# Reshaping a nanobody against the XisI protein

The surface this nanobody covers on the XisI protein from Spirosoma is made of strands and loops, bordered by helices. It mixes acidic and polar side chains with some hydrophobic ones.

Target sequence: MDTVSHYRQLIRHQLTEYASYSVGQPVRDDVVFDSDRDRYMLVSMGWDGLKHIVQPIIRIDIIDEKVWVQEDNTDRSVTDALVAAGIPKQAIVLGFHPEHLRQHTGYAVS

Starting nanobody: QVQLVESGGALVQPGGSLRLSCAASGFIVSEFAIRWYRQAPGKEREWVAGMRPRGRSTSYEDSVKGRFTISRDDARNTVYLQMNSLKPEDTAVYYCNVKDYRDYWGQGTQVTVSS

Predicted complex (target, then binder):
Amino acid sequence: MDTVSHYRQLIRHQLTEYASYSVGQPVRDDVVFDSDRDRYMLVSMGWDGLKHIVQPIIRIDIIDEKVWVQEDNTDRSVTDALVAAGIPKQAIVLGFHPEHLRQHTGYAVS
Amino acid sequence: QVQLVESGGALVQPGGSLRLSCAASGFIVSEFAIRWYRQAPGKEREWVAGMRPRGRSTSYEDSVKGRFTISRDDARNTVYLQMNSLKPEDTAVYYCNVKDYRDYWGQGTQVTVSS
Repeated sequence: MDTVSHYRQLIRHQLTEYASYSVGQPVRDDVVFDSDRDRYMLVSMGWDGLKHIVQPIIRIDIIDEKVWVQEDNTDRSVTDALVAAGIPKQAIVLGFHPEHLRQHTGYAVS
Repeated sequence: QVQLVESGGALVQPGGSLRLSCAASGFIVSEFAIRWYRQAPGKEREWVAGMRPRGRSTSYEDSVKGRFTISRDDARNTVYLQMNSLKPEDTAVYYCNVKDYRDYWGQGTQVTVSS
């Protein structure tokens, strides 16, 4: 299995794990995977009273063979989970930061 | 401008309680994940507790589960960490964190548990 195919597998696994807590809830966490474009999301969807919730919780892209964490609205960081699963920090970009803030994080800048 | 200001740290005896506050400005606290971390001298910063947007779930590091509670006051745009049954190993600087911008961190608040 090549490196990028391995990343896809780990990303899908992690997002599926984070979604598993919402089964049977009126606001659900749904995964949306586009493997052709390497766009992966966990989205909260549903009704909280009269408020319609449509909120990205996790957005991860693969761009130029790097894992871009574009959104991480989780109680325990999905970025930490990806590192623990074996994705090197040098292969991860914290896309929720503007570029000038990425240089001191220990992750890739781009 | 996003700002996070931690407060409430103190010297307390073992078995005591403290409530830490994380006052936020520049964003609506209920719309983002908020996390508490701590760092003891000579150790790496460790995750302690977190809350998803709108309080949909909370989670805790194993050593604090049952003793610490994360909560939120939306009217004050403030997140709390209630710490009960404090132990000497809870001694650390405590930080709140919002992921949305710049991985923003407050300056921290010192908690010391000592007899």

Structures and effects alike come from computation, and none was measured by experiment. Numbering runs sequentially along each chain, without an antibody scheme. Every swap is in the binder, and each step is compared with the current lead, initially the starting design.

## Step 1: arginine 35 to tyrosine, threonine 58 to aspartate

Arg35, in CDR1, forms a salt bridge with target Asp72, hydrogen-bonds to Asp72 and Thr74, and rests against Asp75 and Ser77. Thr58 only grazes target Asp75.

Predicted binding is reduced, so the lead stands. Tyr35 keeps just a hydrogen bond to the target's Thr74 backbone, and the binder's framework Trp47 loses its bond to the Asp75 backbone. Removing positive charge from this acidic stretch probably hurts, though Asp58 may contribute.

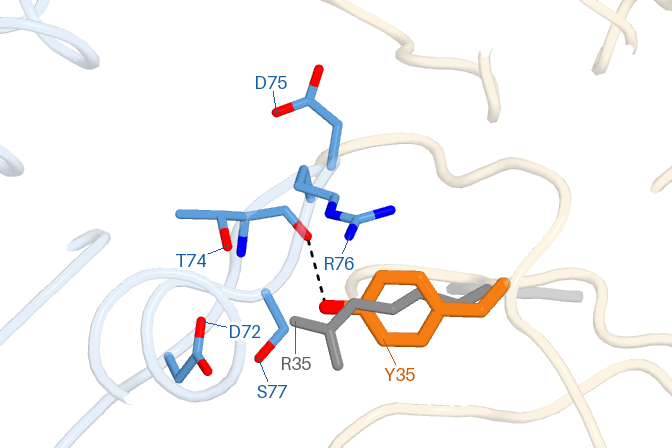
Arginine 35 to tyrosine beside target Asp72, Thr74 and Asp75, with the old side chain gray, the new one orange and target residues blue. Throughout, dashed lines are the polar contacts of just the one model drawn; the discussion ignores those that don't recur across predictions.

## Step 2: arginine 52 to methionine, proline 53 to arginine, serine 57 to lysine

In CDR2, Arg52 pairs with target Asp29 and lies against Thr74 and Asp75. Pro53 contacts target Gln55 and Asn73, while Ser57 hydrogen-bonds to Asp75.

The combination is predicted to be neutral and is not kept. Met52 retains the packing without the salt bridge, Arg53 hydrogen-bonds to target Gln55, and Lys57 pairs with Asp75. Gains and losses may cancel.

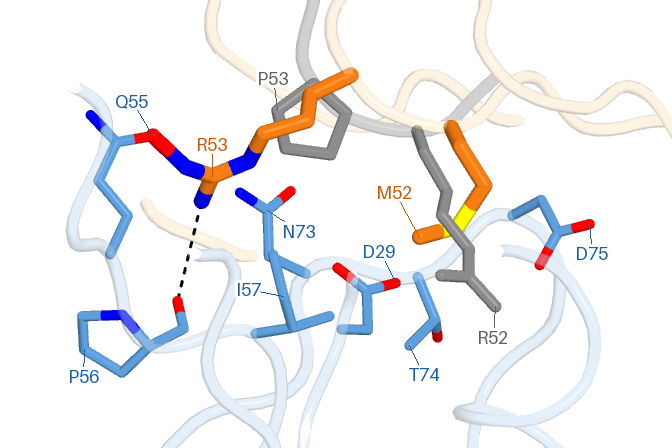
Arginine 52 to methionine and proline 53 to arginine, with target Asp29, Gln55 and Asp75.

## Step 3: arginine 35 to glycine, arginine 52 to leucine, proline 53 to isoleucine, aspartate 103 to tyrosine

The arginines pair with target Asp72 and Asp29, Pro53 sits against Gln55 and Asn73, and Asp103 brushes target His97.

Predicted affinity decreases sharply, and the swaps are dropped. No reliable binding arrangement emerges, so new contacts cannot be read. Losing both charged anchors is a plausible cause.

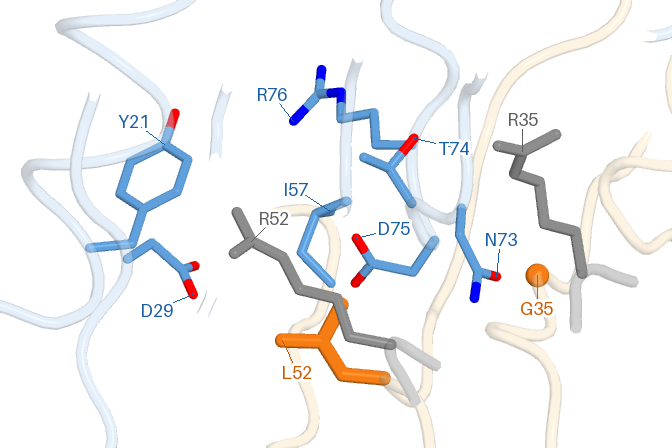
Arginine 52 to leucine and arginine 35 to glycine, with target Asp29, Thr74 and Asp75.

## Step 4: arginine 35 to leucine, glycine 50 to alanine, proline 53 to isoleucine, serine 57 to leucine

Arg35, Gly50 and Ser57 all meet target Asp75, the glycine only faintly. Pro53 contacts the target's Gln55 and Asn73.

This set is predicted to be strongly deleterious and is discarded. The binder's placement becomes uncertain, perhaps because hydrocarbon side chains cannot satisfy the polar groups they would bury.

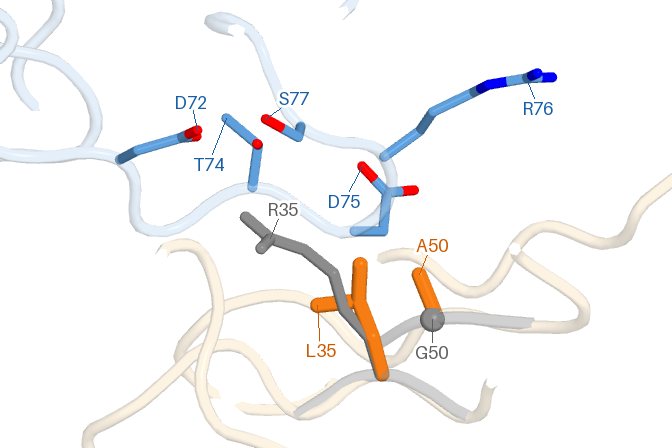
Arginine 35 to leucine and glycine 50 to alanine, overlaid on the lead's pose near target Asp72 and Asp75.

## Step 5: arginine 52 to lysine, aspartate 100 to serine

Arg52 forms its salt bridge with target Asp29. Asp100, in CDR3, sits close to the like charge of target Glu71.

Predicted binding is essentially unchanged, and the lead stays. Ser100 hydrogen-bonds to Glu71, but Lys52 misses Asp29, and binder Lys99 loses its salt bridge to Glu71. Relief from repulsion may offset the lost pairings.

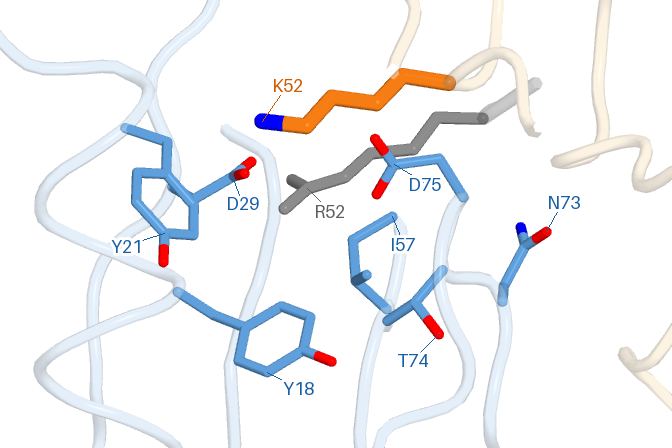
Arginine 52 to lysine, with target Asp29, Thr74 and Asp75.

## Step 6: alanine 33 to threonine, arginine 35 to isoleucine, glycine 50 to leucine

Ala33 nestles against target Asn73 and Thr74, bonding to Asn73 through its backbone. Arg35 holds target Asp72 and Thr74, and Gly50 skims Asp75.

A large decrease in affinity is predicted, leaving the lead in place. The complex has no dependable geometry. Extra bulk at the small positions could compound the loss of arginine.

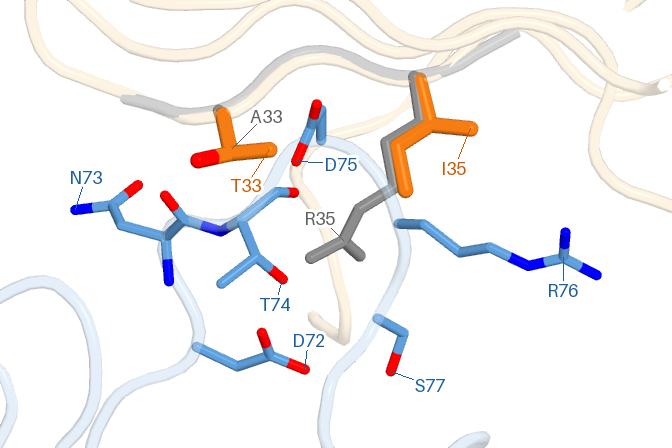
Arginine 35 to isoleucine and alanine 33 to threonine, overlaid on the lead's pose near target Asp72, Asn73 and Thr74.

## Step 7: arginine 35 to proline, arginine 52 to proline, serine 57 to glycine

These residues engage target Asp72, Asp29 and Asp75, respectively.

Predicted binding is greatly reduced, and nothing carries forward. The binder finds no convincing position. All the aspartates lose these partners, and proline, which lacks a backbone NH, may also disturb the nanobody's strands.

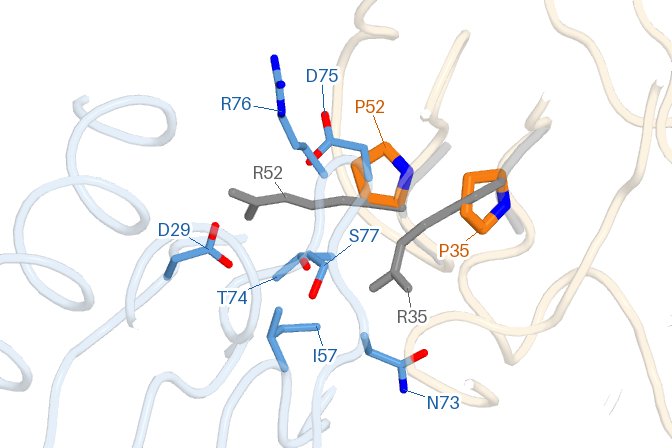
Arginine 52 to proline and arginine 35 to proline, overlaid on the lead's pose near target Asp29, Thr74 and Asp75.

## Step 8: arginine 35 to histidine, methionine 51 to phenylalanine, arginine 56 to lysine, serine 59 to glycine

Arg35 pairs with target Asp72, and Arg56 lies on target Val27, bonding to its backbone. Ser59 hydrogen-bonds to target Asp75, which Met51 hardly reaches.

The swaps are predicted to be highly deleterious and are set aside. With the docking unresolved, the cause is uncertain, but histidine is shorter than arginine and usually uncharged, making it a doubtful substitute.

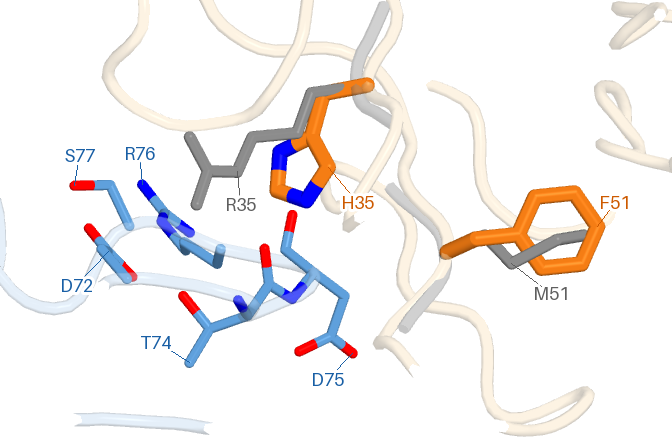
Arginine 35 to histidine and methionine 51 to phenylalanine, overlaid on the lead's pose near target Asp72 and Asp75.

## Step 9: phenylalanine 32 to threonine, arginine 56 to leucine

Phe32 makes only glancing contact with target Asn73. Arg56 meets the side chain and backbone of target Val27.

Predicted binding is improved, and this variant becomes the current lead. Leu56 settles against target Ile53 and Gln55, while binder Trp47 gains packing with Asp75. Leucine plausibly suits this more hydrophobic patch, although Thr32, still marginal, could share the credit.

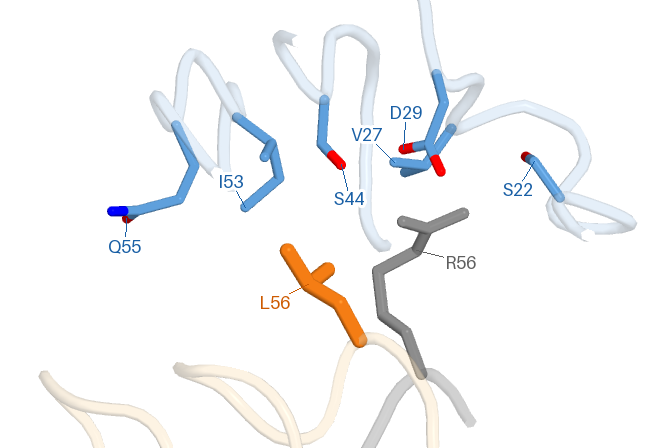
Arginine 56 to leucine, with target Val27, Ile53 and Gln55.

## Step 10: arginine 35 to asparagine, proline 53 to tyrosine

Arg35 still bonds to target Asp72 and Thr74, and Pro53 leans on Asn73.

Here predicted affinity decreases steeply, so the lead holds. Tyr53 reaches target Gln55 and Ile57, but Asn35 scarcely meets the target, and binder Trp47 loses its hydrogen bond to Asp75. Polarity without arginine's length and charge seems insufficient.

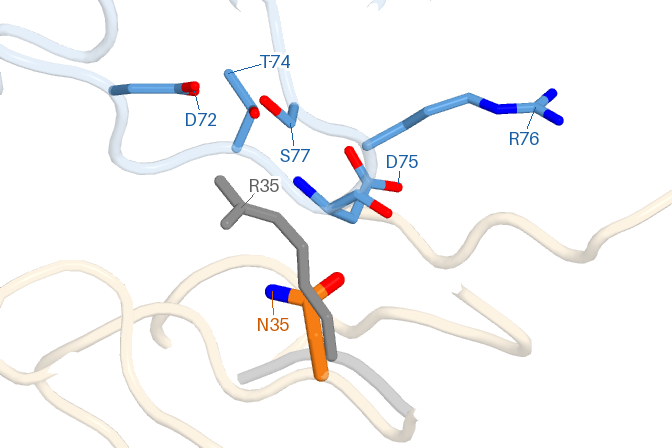
Arginine 35 to asparagine, with target Asp72, Thr74 and Asp75.

## Step 11: threonine 32 to isoleucine, proline 53 to alanine, arginine 54 to lysine, leucine 56 to asparagine

Pro53 contacts target Asn73, and Leu56 covers target Ile53 and Gln55. Thr32 and Arg54 merely brush Asn73 and Gln55, respectively.

The prediction is for much reduced binding, and the variant is dropped. Lys54 rests against Gln55, but Ala53 makes little contact and Asn56 has no lasting partner. Lost nonpolar packing is a likely explanation.

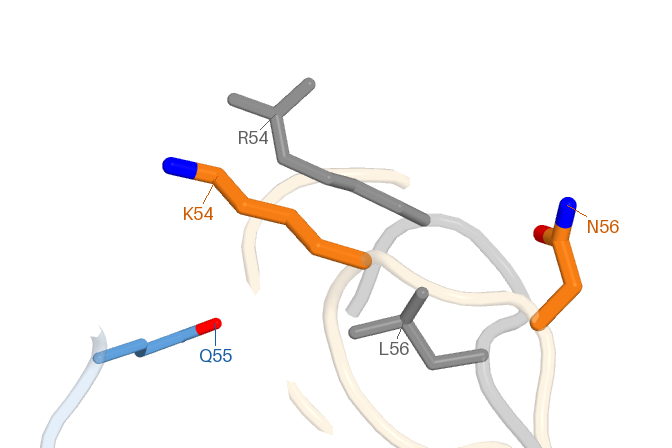
Leucine 56 to asparagine and arginine 54 to lysine near target Gln55, with the old binder overlaid on the new pose.

## Step 12: glycine 50 to lysine, arginine 52 to isoleucine, proline 53 to threonine, serine 57 to tyrosine

In this lead, Arg52 pairs with target Asp29 and Asp75 and hydrogen-bonds to Ser44. Ser57 bonds to Asp75, Gly50 grazes it, and Pro53 contacts target Asn73.

Together these are predicted to be severely deleterious and are not retained. No trustworthy complex results. Methionine and lysine were tolerated at 52 in other combinations, so crowding from Lys50, Tyr57 or the branched Ile52 may matter more than lost charge.

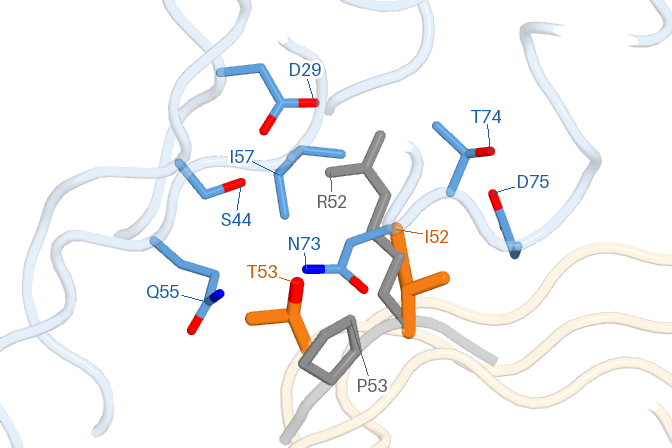
Arginine 52 to isoleucine and proline 53 to threonine, overlaid on the lead's pose near target Asp29, Ser44 and Asp75.

## Step 13: glutamate 31 to aspartate, arginine 54 to asparagine, serine 57 to arginine

Glu31 has no consistent target partner, Arg54 skims target Gln55, and Ser57 hydrogen-bonds to Asp75.

Predicted affinity increases, making this the current lead. Arg57 forms salt bridges with target Asp29 and Asp75 and lies against Tyr21, while binder Thr32 gains a hydrogen bond to Asn73. Asp31 and Asn54 remain peripheral, so arginine's reach across the aspartates is the likeliest contributor, though it is not tested alone.

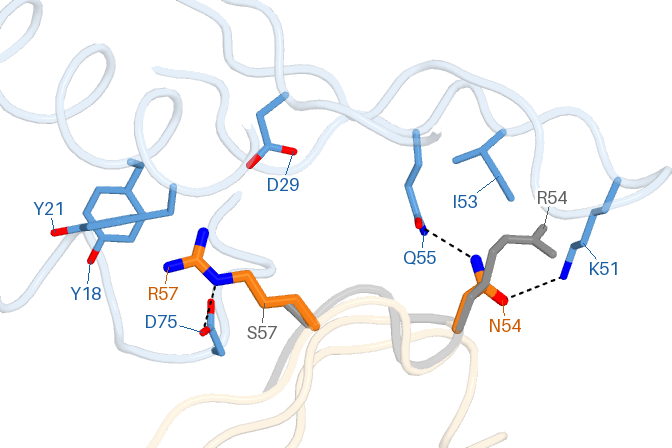
Serine 57 to arginine and arginine 54 to asparagine, with target Tyr21, Asp29, Gln55 and Asp75.

## Step 14: threonine 32 to lysine, tyrosine 101 to serine

Thr32 hydrogen-bonds to target Asn73, while Tyr101 makes no persistent contact.

The pair is predicted to be deleterious and is left behind. Lys32 loses the hydrogen bond, Ser101 only brushes target Phe96, His97 and Pro98, and binder Leu56 shifts from Ile53 to Val27. These modest changes do not clearly explain the result.

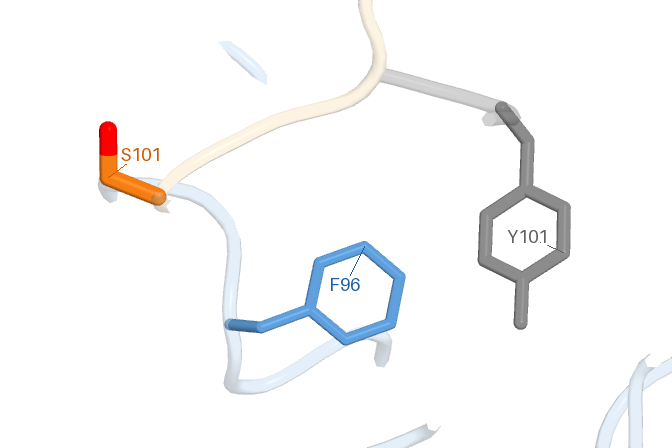
Tyrosine 101 to serine near target Phe96, with the old binder overlaid on the new pose.

## Step 15: alanine 33 to serine, arginine 35 to glutamate, threonine 58 to serine, tyrosine 101 to arginine

Ala33 holds target Asn73, and Arg35 bonds to Asp72 and Thr74. Thr58 grazes target Asp75, and Tyr101 lacks a regular partner.

Binding is predicted to be greatly reduced, so the lead remains. Ser33 preserves alanine's contacts, and Ser58 and Arg101 stay marginal. Glu35 loses arginine's bonds, and binder Trp47 releases Asp75. Charge reversal beside the target's aspartates is the probable cause.

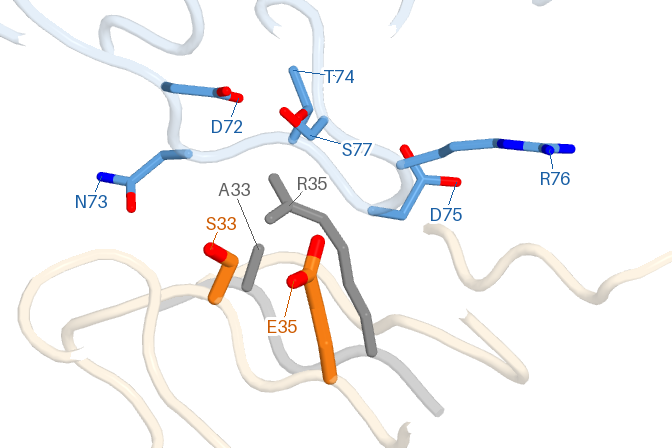
Arginine 35 to glutamate and alanine 33 to serine, with target Asp72, Asn73 and Asp75.

## Step 16: valine 29 to serine, threonine 32 to lysine, lysine 99 to histidine, arginine 102 to tyrosine

Val29 has no stable contact, and Thr32 bonds to target Asn73. Lys99 pairs with target Glu71 and touches Phe96, while Arg102 rests on target Thr105.

This set is predicted to be beneficial and becomes the current lead. His99 hydrogen-bonds to target Glu71 and the Asp72 backbone, fitting against Asn73 and Phe96. Tyr102 lies against target Leu101 and bonds through its backbone to His97. Ser29 and Lys32 add little contact, so the closer fit of the CDR3 rings probably drives the gain, though no swap is isolated.

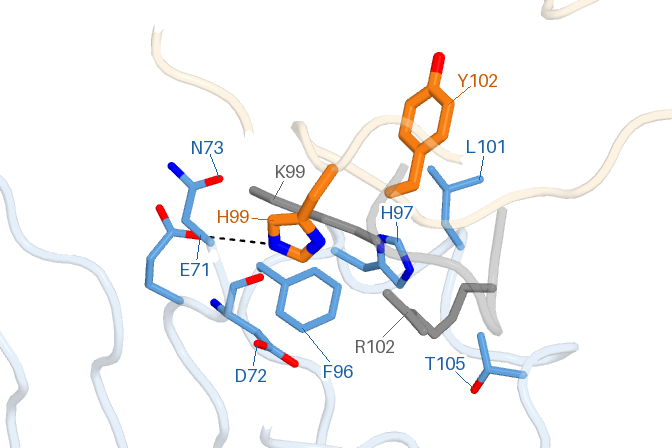
Lysine 99 to histidine and arginine 102 to tyrosine, with target Glu71, Phe96, His97 and Leu101.

## Step 17: aspartate 31 to arginine, methionine 51 to isoleucine, arginine 57 to asparagine

The backbone of Asp31 bonds to target Gln55 and Asn73. Arg57 pairs with target Asp29 and Asp75, and Met51 just brushes Asp75.

Predicted affinity decreases substantially, and the swaps are rejected. Asn57 loses the salt bridges, Arg31 keeps only the Asn73 bond, and binder His99 releases Glu71. The result fits a role for charge at 57, though the other swaps may contribute.

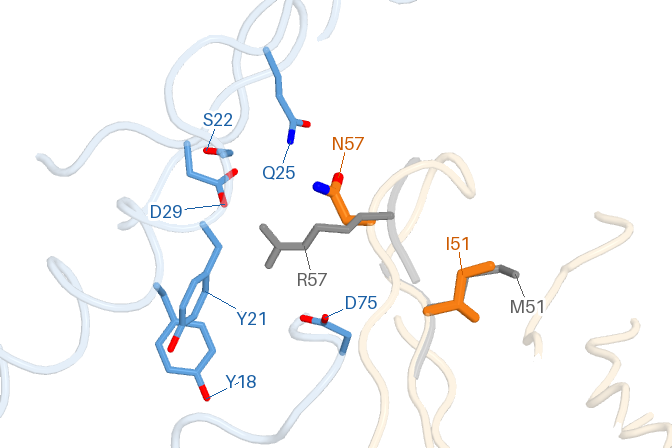
Arginine 57 to asparagine and methionine 51 to isoleucine, with target Gln25, Asp29 and Asp75.

## The final design

The best design is the lead from step 16, which also carries the swaps from steps 9 and 13. Its predicted binding is greatly improved over the start, with a confidently modelled interface.

Final nanobody: QVQLVESGGALVQPGGSLRLSCAASGFISSDKAIRWYRQAPGKEREWVAGMRPNGLRTSYEDSVKGRFTISRDDARNTVYLQMNSLKPEDTAVYYCNVHDYYDYWGQGTQVTVSS

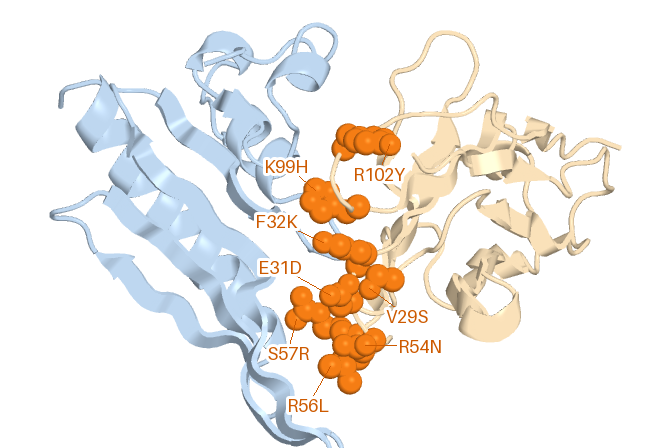
The whole final complex, with the target pale blue, the binder pale orange and side chains that differ from the start as orange spheres.

## What this target wants from a binder

The predictions favor long, positive side chains around the target's aspartates: binder Arg35 at Asp72 and Thr74, Arg52 at Asp29, and Arg57 at Asp29 and Asp75. Position 35 appears least forgiving, since every variant replacing it fares worse, although always alongside other swaps. Position 52 tolerates some alternatives.

Around these charges, the predictions favor a small Ala33 against target Asn73, with binder Trp47 and Ser59 bonding to Asp75. Nonpolar Pro53 and Leu56 suit the target's strands, where leucine finally rests on Val27 and Asp48. In CDR3, His99 offers hydrogen bonds and packing between target Glu71 and Phe96, and aromatic Tyr102 covers Leu101.

The changes to avoid, on these predictions, are neutral or acidic residues at 35, larger side chains at 50, and trading Leu56 or Arg57 for a short polar residue such as asparagine.